# Shaping a minibinder for an Acidiphilium cyclase/dehydrase

A tryptophan on one of the target's helices is the landmark of this site, set among arginines and a stretch of leucine, valine and methionine side chains. The target is a cyclase/dehydrase from Acidiphilium, possibly a single domain of it, and the binder is a helical protein of 71 residues. All structures and outcomes here are computed predictions, and none has been tested experimentally.

Target sequence: MASCRIERRLAIPVAAAYDLIADIESYPRFVPFWLSATILERTARRMTVRQAVSIMGLRMDFVSAATLDPPHRIAIRSASHPFRDFALSWSLREMRPAATLIRAELAVEFDSRPLDAMASRLVPVLLWRVVAAFEREARGRAAHPARR

Starting binder: SREERLNAKQPLRLASGELIEISARQILEADGVPIAVVRDGASTKTPEFKRASAILDAVKKDPDAMRLLDN

Predicted complex (target, then binder):
Amino acid sequence: MASCRIERRLAIPVAAAYDLIADIESYPRFVPFWLSATILERTARRMTVRQAVSIMGLRMDFVSAATLDPPHRIAIRSASHPFRDFALSWSLREMRPAATLIRAELAVEFDSRPLDAMASRLVPVLLWRVVAAFEREARGRAAHPARR
Amino acid sequence: SREERLNAKQPLRLASGELIEISARQILEADGVPIAVVRDGASTKTPEFKRASAILDAVKKDPDAMRLLDN
């Protein structure tokens, strides 16, 4: 089992930060590792997503369920292969009208023993890169607000 | 430039007490070694795996080293 927590400031309002993180189908455009993401079901408070990621040529396909509490919280869980347990939560709070503090908290257990044995070394670097990509995307949107 | 940032180095102290110079590129390379074990069936007993593990164990505890990965 691996766990990791990262806080990052995004230079956009809290509602925009929430929309950025909740827009999972956009991840292949700017988040490292993401190959595809498809929303299978969506309501105001829940979302089911099928996605594929590739890390150094190791492909992982999985289904996740998200609980949505706009604009302050997104909680994502999966227990489908390759995960025995996956829990990622995003907590967002307004710092200023154009700045949001995000906290990503990840706990993961893989159903592959070799992968799970190395997860505590892999996960911090991988999550950091994901969070840095959101900061970079948010910065680009703040500079060009009409751009999507 | 982005390449200059990837190759820029800073000190990193390993659990052994060894002080090394580390760049973002080297951290990303080290992160790939555990993936190769799963993908290719590579051994965890090699000097390369042990070195990568020591680097990753130190990096995750060092906020300045982690910030190298911002780009």

Each candidate is made from the best design so far, called the reference, and compared with it. Substitutions are always in the binder.

## 1. D31M

What happens when methionine replaces an aspartate in helix 2?

Prediction: A much weaker binder is expected. D31 lies against the target's L122 and V125, which would seem to suit methionine, yet the candidate cannot be placed reliably. The contacts do not explain this.

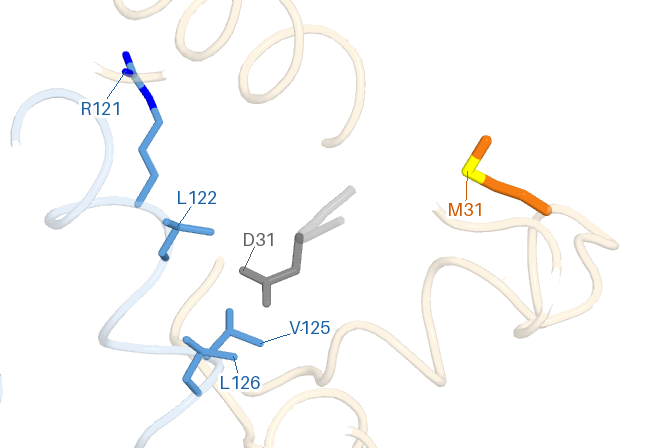
D31M overlaid on the reference pose near the target's L122 and V125, with the old side chain gray, the new one orange and target residues blue. Each close-up shows one of several predicted models, with close polar atoms joined by dashes; some don't hold up in repeat predictions, and the text doesn't count them.

## 2. F49V and D70W

What about a smaller side chain in helix 3 and a bulkier one in helix 4?

Prediction: This candidate is expected to bind far more weakly, and its position is uncertain. F49 covers the target's M118, while D70 forms a salt bridge with R8 and a hydrogen bond with W128. Valine has less reach and tryptophan has no charge, so either could be responsible.

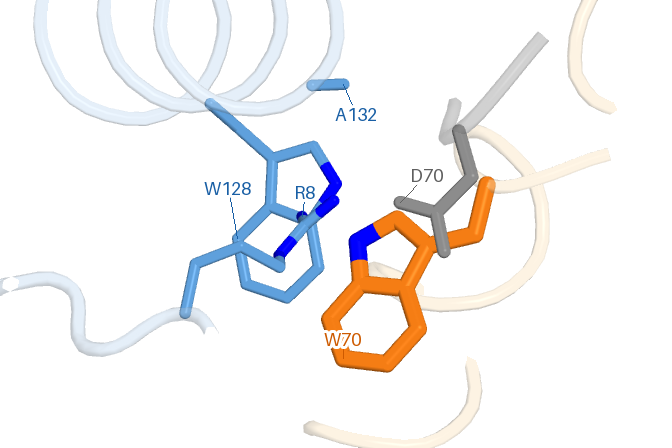
D70W overlaid on the reference pose beside the target's R8, W128 and A132.

## 3. L28K

How does a positive charge fare at position 28 of helix 2?

Prediction: Expected binding drops sharply, and no dependable pose emerges. L28 rests against the target's R129, so a lysine there probably meets repulsion.

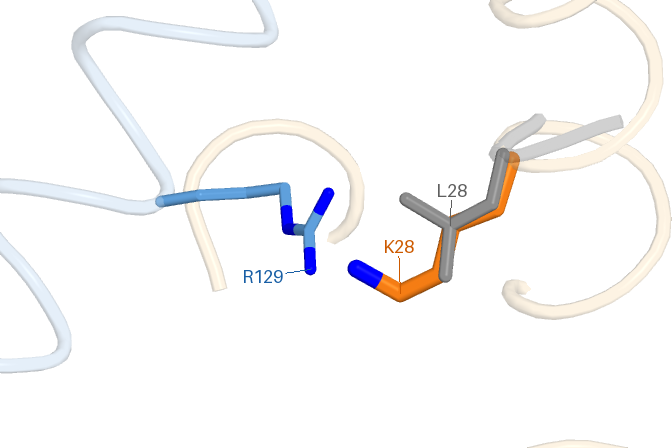
L28K overlaid on the reference pose next to the target's R129.

## 4. D31M and S53A

What if methionine at 31 comes with alanine in helix 3?

Prediction: The pair is expected to make a much stronger binder and becomes the reference. M31 keeps the contacts with the target's L122 and V125 and adds L126, while A53 touches R121 as serine did.

Since D31M fails alone, S53A matters in this combination, though it is not tested by itself. Alanine favors helices and may steady helix 3, letting methionine's fit to the hydrophobic patch pay off.

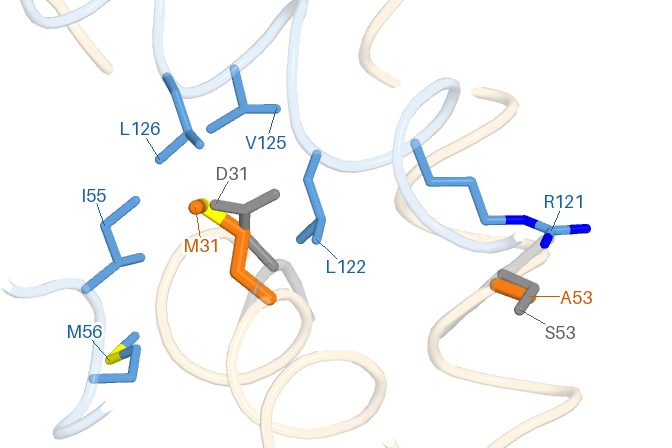
D31M and S53A with the target's R121, L122, V125 and L126.

## 5. D57P and L69I

How do proline in helix 3 and isoleucine in helix 4 fare together?

Prediction: A far weaker binder is expected, with no trustworthy placement. Proline cannot keep D57's salt bridge to the target's R121 and may kink the helix. Isoleucine changes the shape presented to V125, and the two effects cannot be separated.

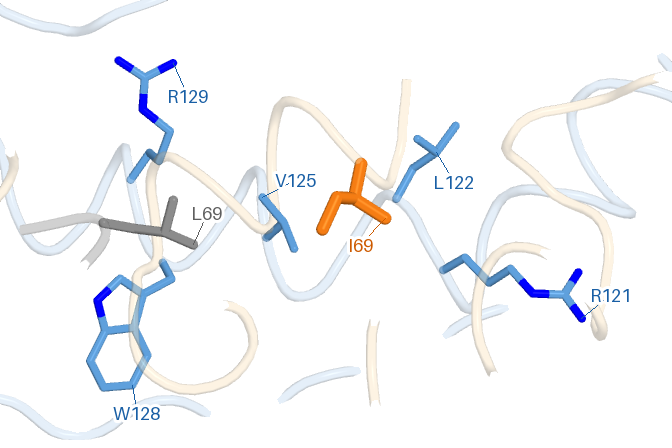
L69I overlaid on the reference pose near the target's V125, W128 and R129.

## 6. I35N and R39Y

What follows from asparagine and tyrosine one turn apart in helix 2?

Prediction: Binding is expected to be much weaker, and the pose is unresolved. I35 nestles among the target's I55, M56, L58 and L122, a greasy setting ill suited to asparagine. Tyrosine may also forfeit R39's hydrogen bond to the M56 backbone.

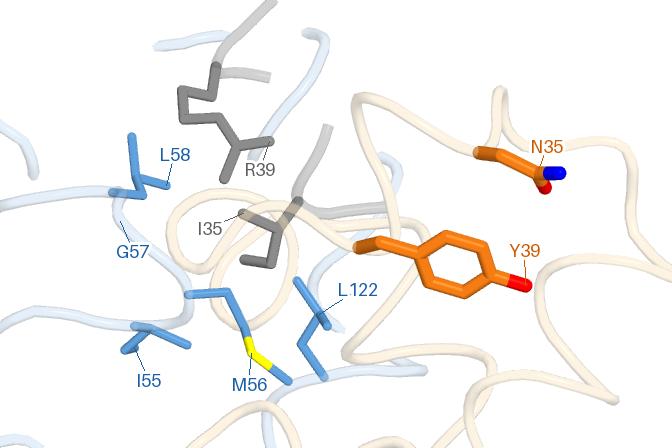
I35N and R39Y overlaid on the reference pose by the target's I55, M56, G57, L58 and L122.

## 7. I35T and R39N

What about threonine and asparagine at those positions?

Prediction: This too is expected to be a far weaker binder, with no reliable position. Threonine branches like isoleucine but brings a hydroxyl into the hydrophobic cluster, and asparagine may be too short to reach the target's M56 backbone. Either could be the cause.

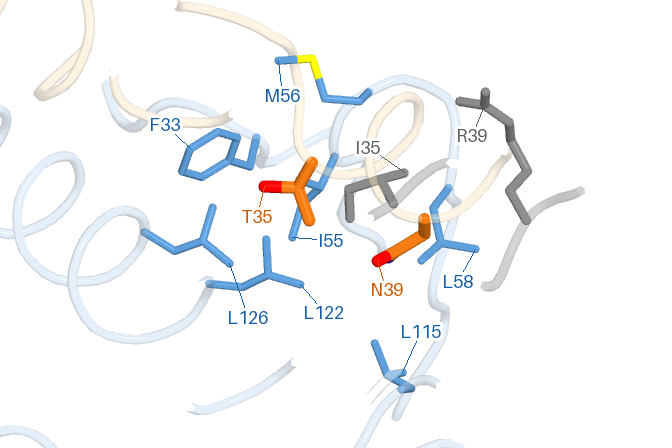
I35T and R39N overlaid on the reference pose near the target's I55, M56, L58 and L122.

## 8. D57W

What does tryptophan do at position 57 of helix 3?

Prediction: It leaves a much weaker expected binder that cannot be docked with confidence. Tryptophan can stack against arginine but cannot reproduce D57's salt bridge with the target's R121. Together with candidate 5, this suggests that the charge pair matters.

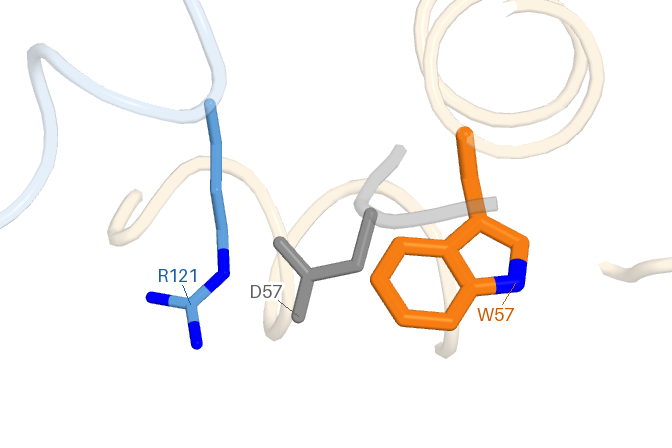
D57W overlaid on the reference pose beside the target's R121.

## 9. F49L and L69M

What comes of exchanging hydrophobic side chains in helices 3 and 4?

Prediction: Expected binding falls steeply, and the placement is in doubt. F49 meets the target's M118 and L69 meets V125. Both candidates lacking F49 fare badly, hinting that its ring matters, but each carries a second substitution.

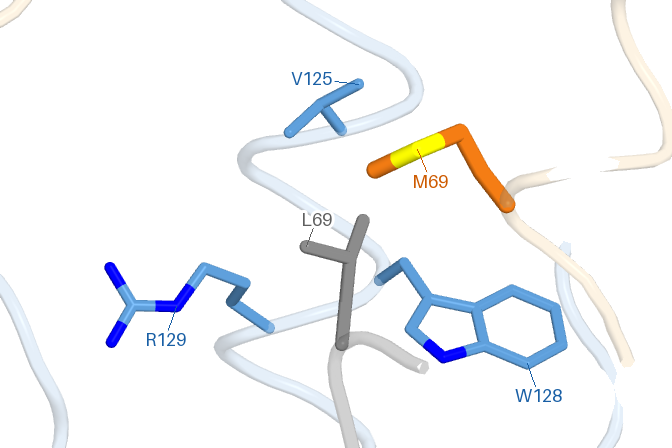
L69M overlaid on the reference pose near the target's V125, W128 and R129.

## 10. P34L

What happens when leucine replaces the proline in helix 2?

Prediction: The candidate is expected to be a stronger binder and becomes the reference. L34 retains proline's contacts with the target's M118 and L122 and also reaches R121, while the binder's L28 gains M56. Leucine probably fills the space better and, with a free backbone NH, allows a more regular helix.

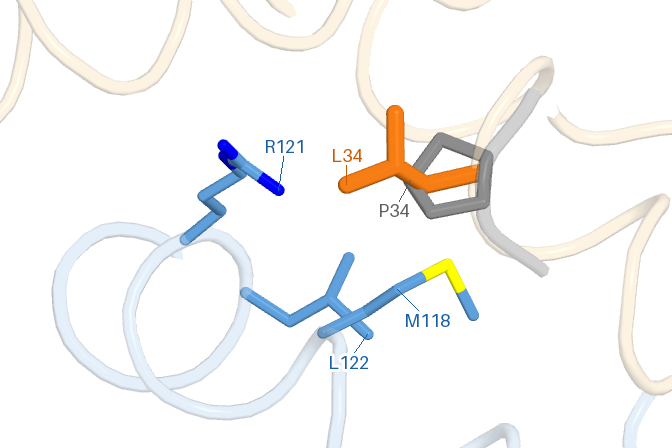
P34L with the target's M118, R121 and L122.

## 11. L69F

How does an aromatic ring fare at position 69 of helix 4?

Prediction: Expected binding is about the same, so the reference stays. F69 still meets the target's V125, adds R129 and makes a backbone hydrogen bond to R136. The ring evidently fits, but extra contacts need not bring a gain.

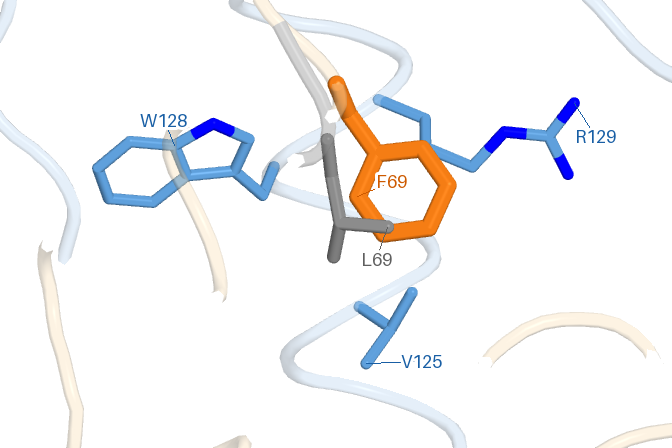
L69F with the target's V125, W128 and R129.

## 12. L56F and K60Y

What about two aromatic side chains on helix 3?

Prediction: A much weaker binder is expected. F56 extends from the target's R121 to L122 and V125. Y60 stays against P124 but lacks lysine's hydrogen bond to the S120 backbone.

Although the binder's L69 gains R129, L28 loses it, M31 loses V125, and D57 no longer lies snugly against R121. The added bulk may be displacing established contacts.

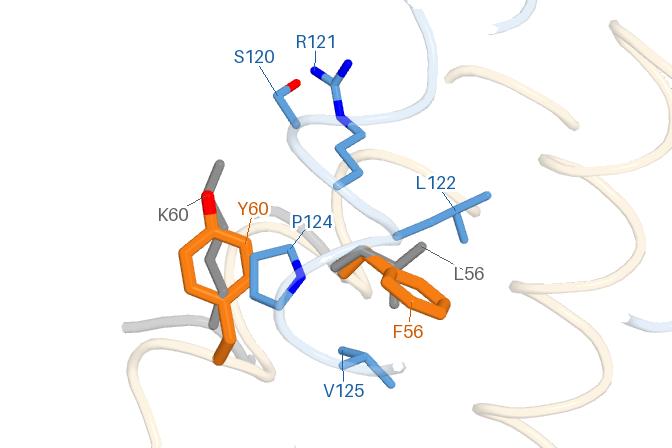
L56F and K60Y with the target's S120, R121, L122, P124 and V125.

## 13. V37A

What does trimming a valine in helix 2 do?

Prediction: Little change in binding is expected, and the substitution is not kept. Alanine only grazes the target's M118, where valine made fuller contact. The binder's V38 now meets M118, which may compensate.

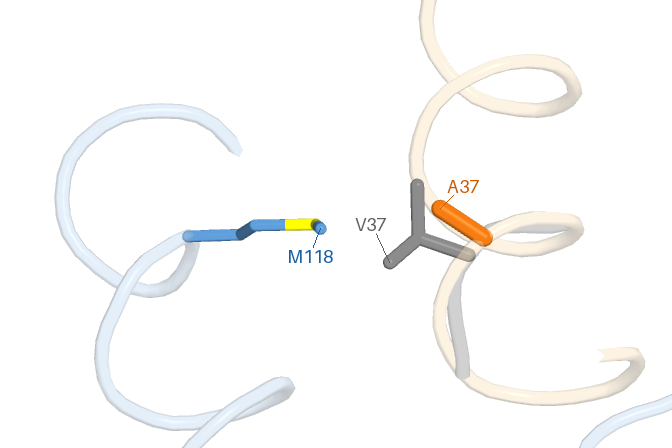
V37A beside the target's M118.

## 14. M66F

What if phenylalanine replaces the methionine in helix 4?

Prediction: This is expected to be a weaker binder. F66 keeps the contacts with the target's P124, V125 and W128, including the backbone hydrogen bond to W128, but the binder's R67 loses touch with that tryptophan. Flexible methionine may accommodate its neighbors better than a rigid ring.

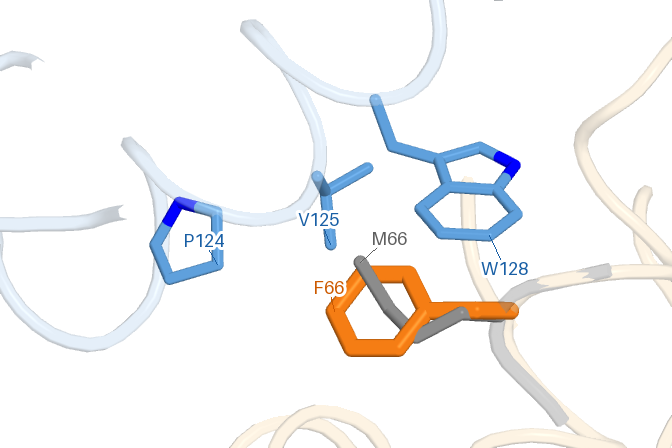
M66F with the target's P124, V125 and W128.

## 15. M31F and G32A

How does enlarging two adjacent residues of helix 2 turn out?

Prediction: Binding is expected to stay roughly level, and the reference is unchanged. F31 adds the target's I55 to methionine's partners, and A32 meets M56, which glycine hardly reached. The binder's I35 loses M56, so contact seems mostly to be redistributed.

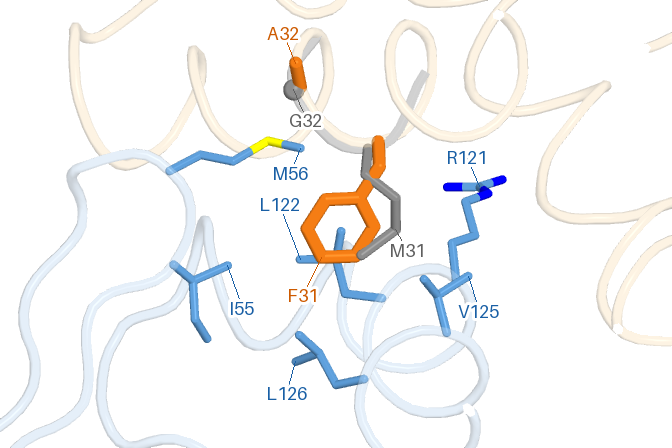
M31F and G32A with the target's I55, M56, L122, V125 and L126.

## 16. I35F and A53E

What about phenylalanine in helix 2 with glutamate in helix 3?

Prediction: Neither a stronger nor a weaker binder is expected, and neither substitution is kept. F35 touches the same hydrophobic cluster as isoleucine, and E53 forms a salt bridge with the target's R121. The binder's M31 loses M56 and L56 loses R121, perhaps offsetting any benefit.

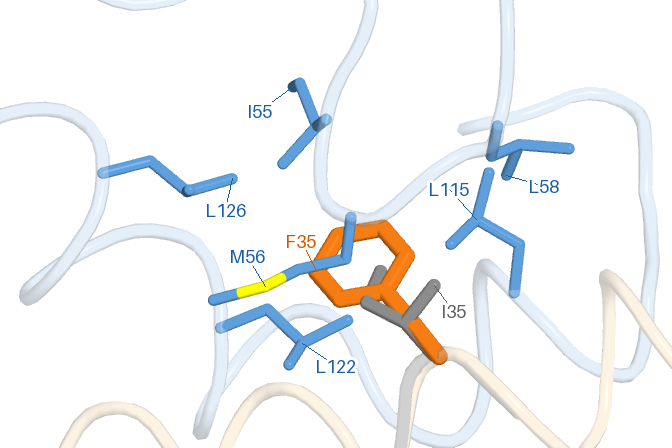
I35F among the target's I55, M56, L58 and L122.

## 17. D70H

How does histidine compare with aspartate at position 70 of helix 4?

Prediction: Histidine is expected to give a far weaker binder. It removes a like-charge pairing with the target's E135, hydrogen bonds to both E135 and R8, and touches A132, while the binder's L69 gains W128. However, the R8 salt bridge and the hydrogen bond to W128 disappear, and these appear to be worth more.

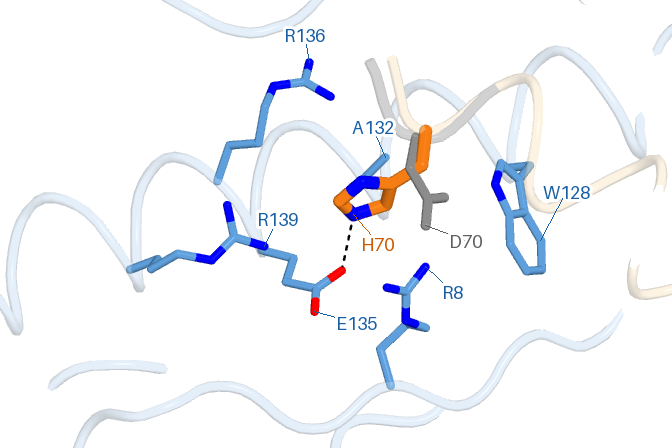
D70H with the target's R8, W128, A132, E135 and R136.

## 18. V38Y and R39I

What do tyrosine and isoleucine do side by side in helix 2?

Prediction: The result is expected to bind more weakly. Y38 keeps the target's L58, P114 and L115 and adds S112 and M118. I39 meets L58 but gives up arginine's contact with G57 and its hydrogen bond to the M56 backbone. That lost bond is a plausible cause, though tyrosine's bulk may contribute.

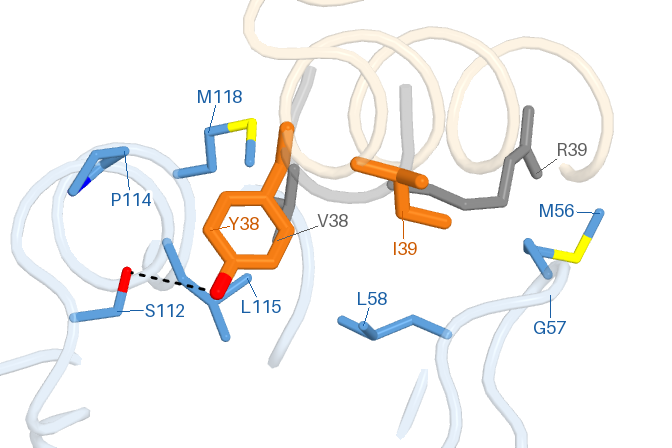
V38Y and R39I with the target's M56, G57, L58, P114, L115 and M118.

## 19. L28D and M31F

What happens with aspartate and phenylalanine together in helix 2?

Prediction: Expected binding is essentially unchanged, so the reference stands. D28 trades leucine's contacts with the target's M56 and R129 for a salt bridge to R129, and F31 again adds I55. The binder's L69 gains R129, while I35 loses M56. Set beside L28K, made on an earlier reference, this suggests that R129 accepts an acidic or hydrophobic neighbor more readily than a positive one.

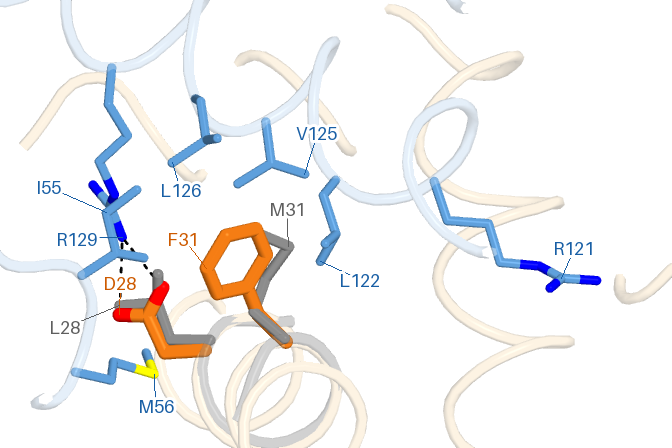
L28D and M31F with the target's I55, M56, L122, V125, L126 and R129.

## The resulting design

The best design is candidate 10, carrying D31M, P34L and S53A. It is expected to be a much stronger binder than the start, and its interface is predicted with confidence.

Final binder: SREERLNAKQPLRLASGELIEISARQILEAMGVLIAVVRDGASTKTPEFKRAAAILDAVKKDPDAMRLLDN

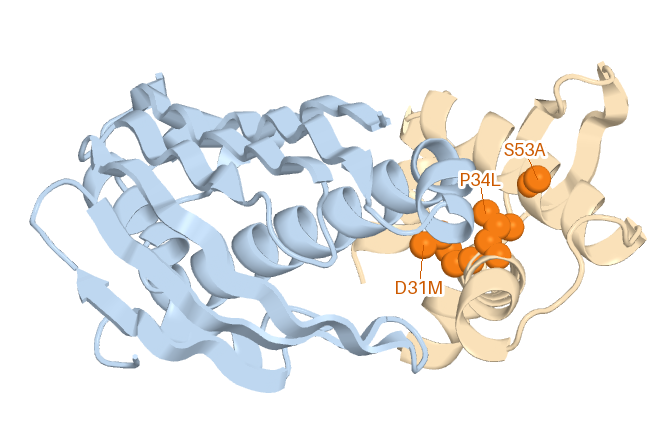
The final complex, with the target pale blue, the binder pale orange and side chains that differ from the start as orange spheres.

## What does this target want from a binder?

The predictions favor a hydrophobic face on binder helix 2, with M31, L34 and I35 covering the target's surface around M56, M118 and L122. Methionine at 31 helps when paired with alanine at 53, but not alone. Phenylalanine at 31, 35 or 69 and alanine at 37 are tolerated in the candidates tried, without a gain. Methionine is preferred to phenylalanine at 66, against the target's W128.

Around this core, the predictions favor aspartate at binder positions 57 and 70, paired with the target's R121 and R8. The binder's F49, R39 and K60 also look worth keeping, although each is changed only alongside another residue.

They argue against lysine at 28 and, less directly, against polar side chains at 35 and paired aromatics at 56 and 60. Added contacts do not appear to make up for the loss of a well-placed salt bridge.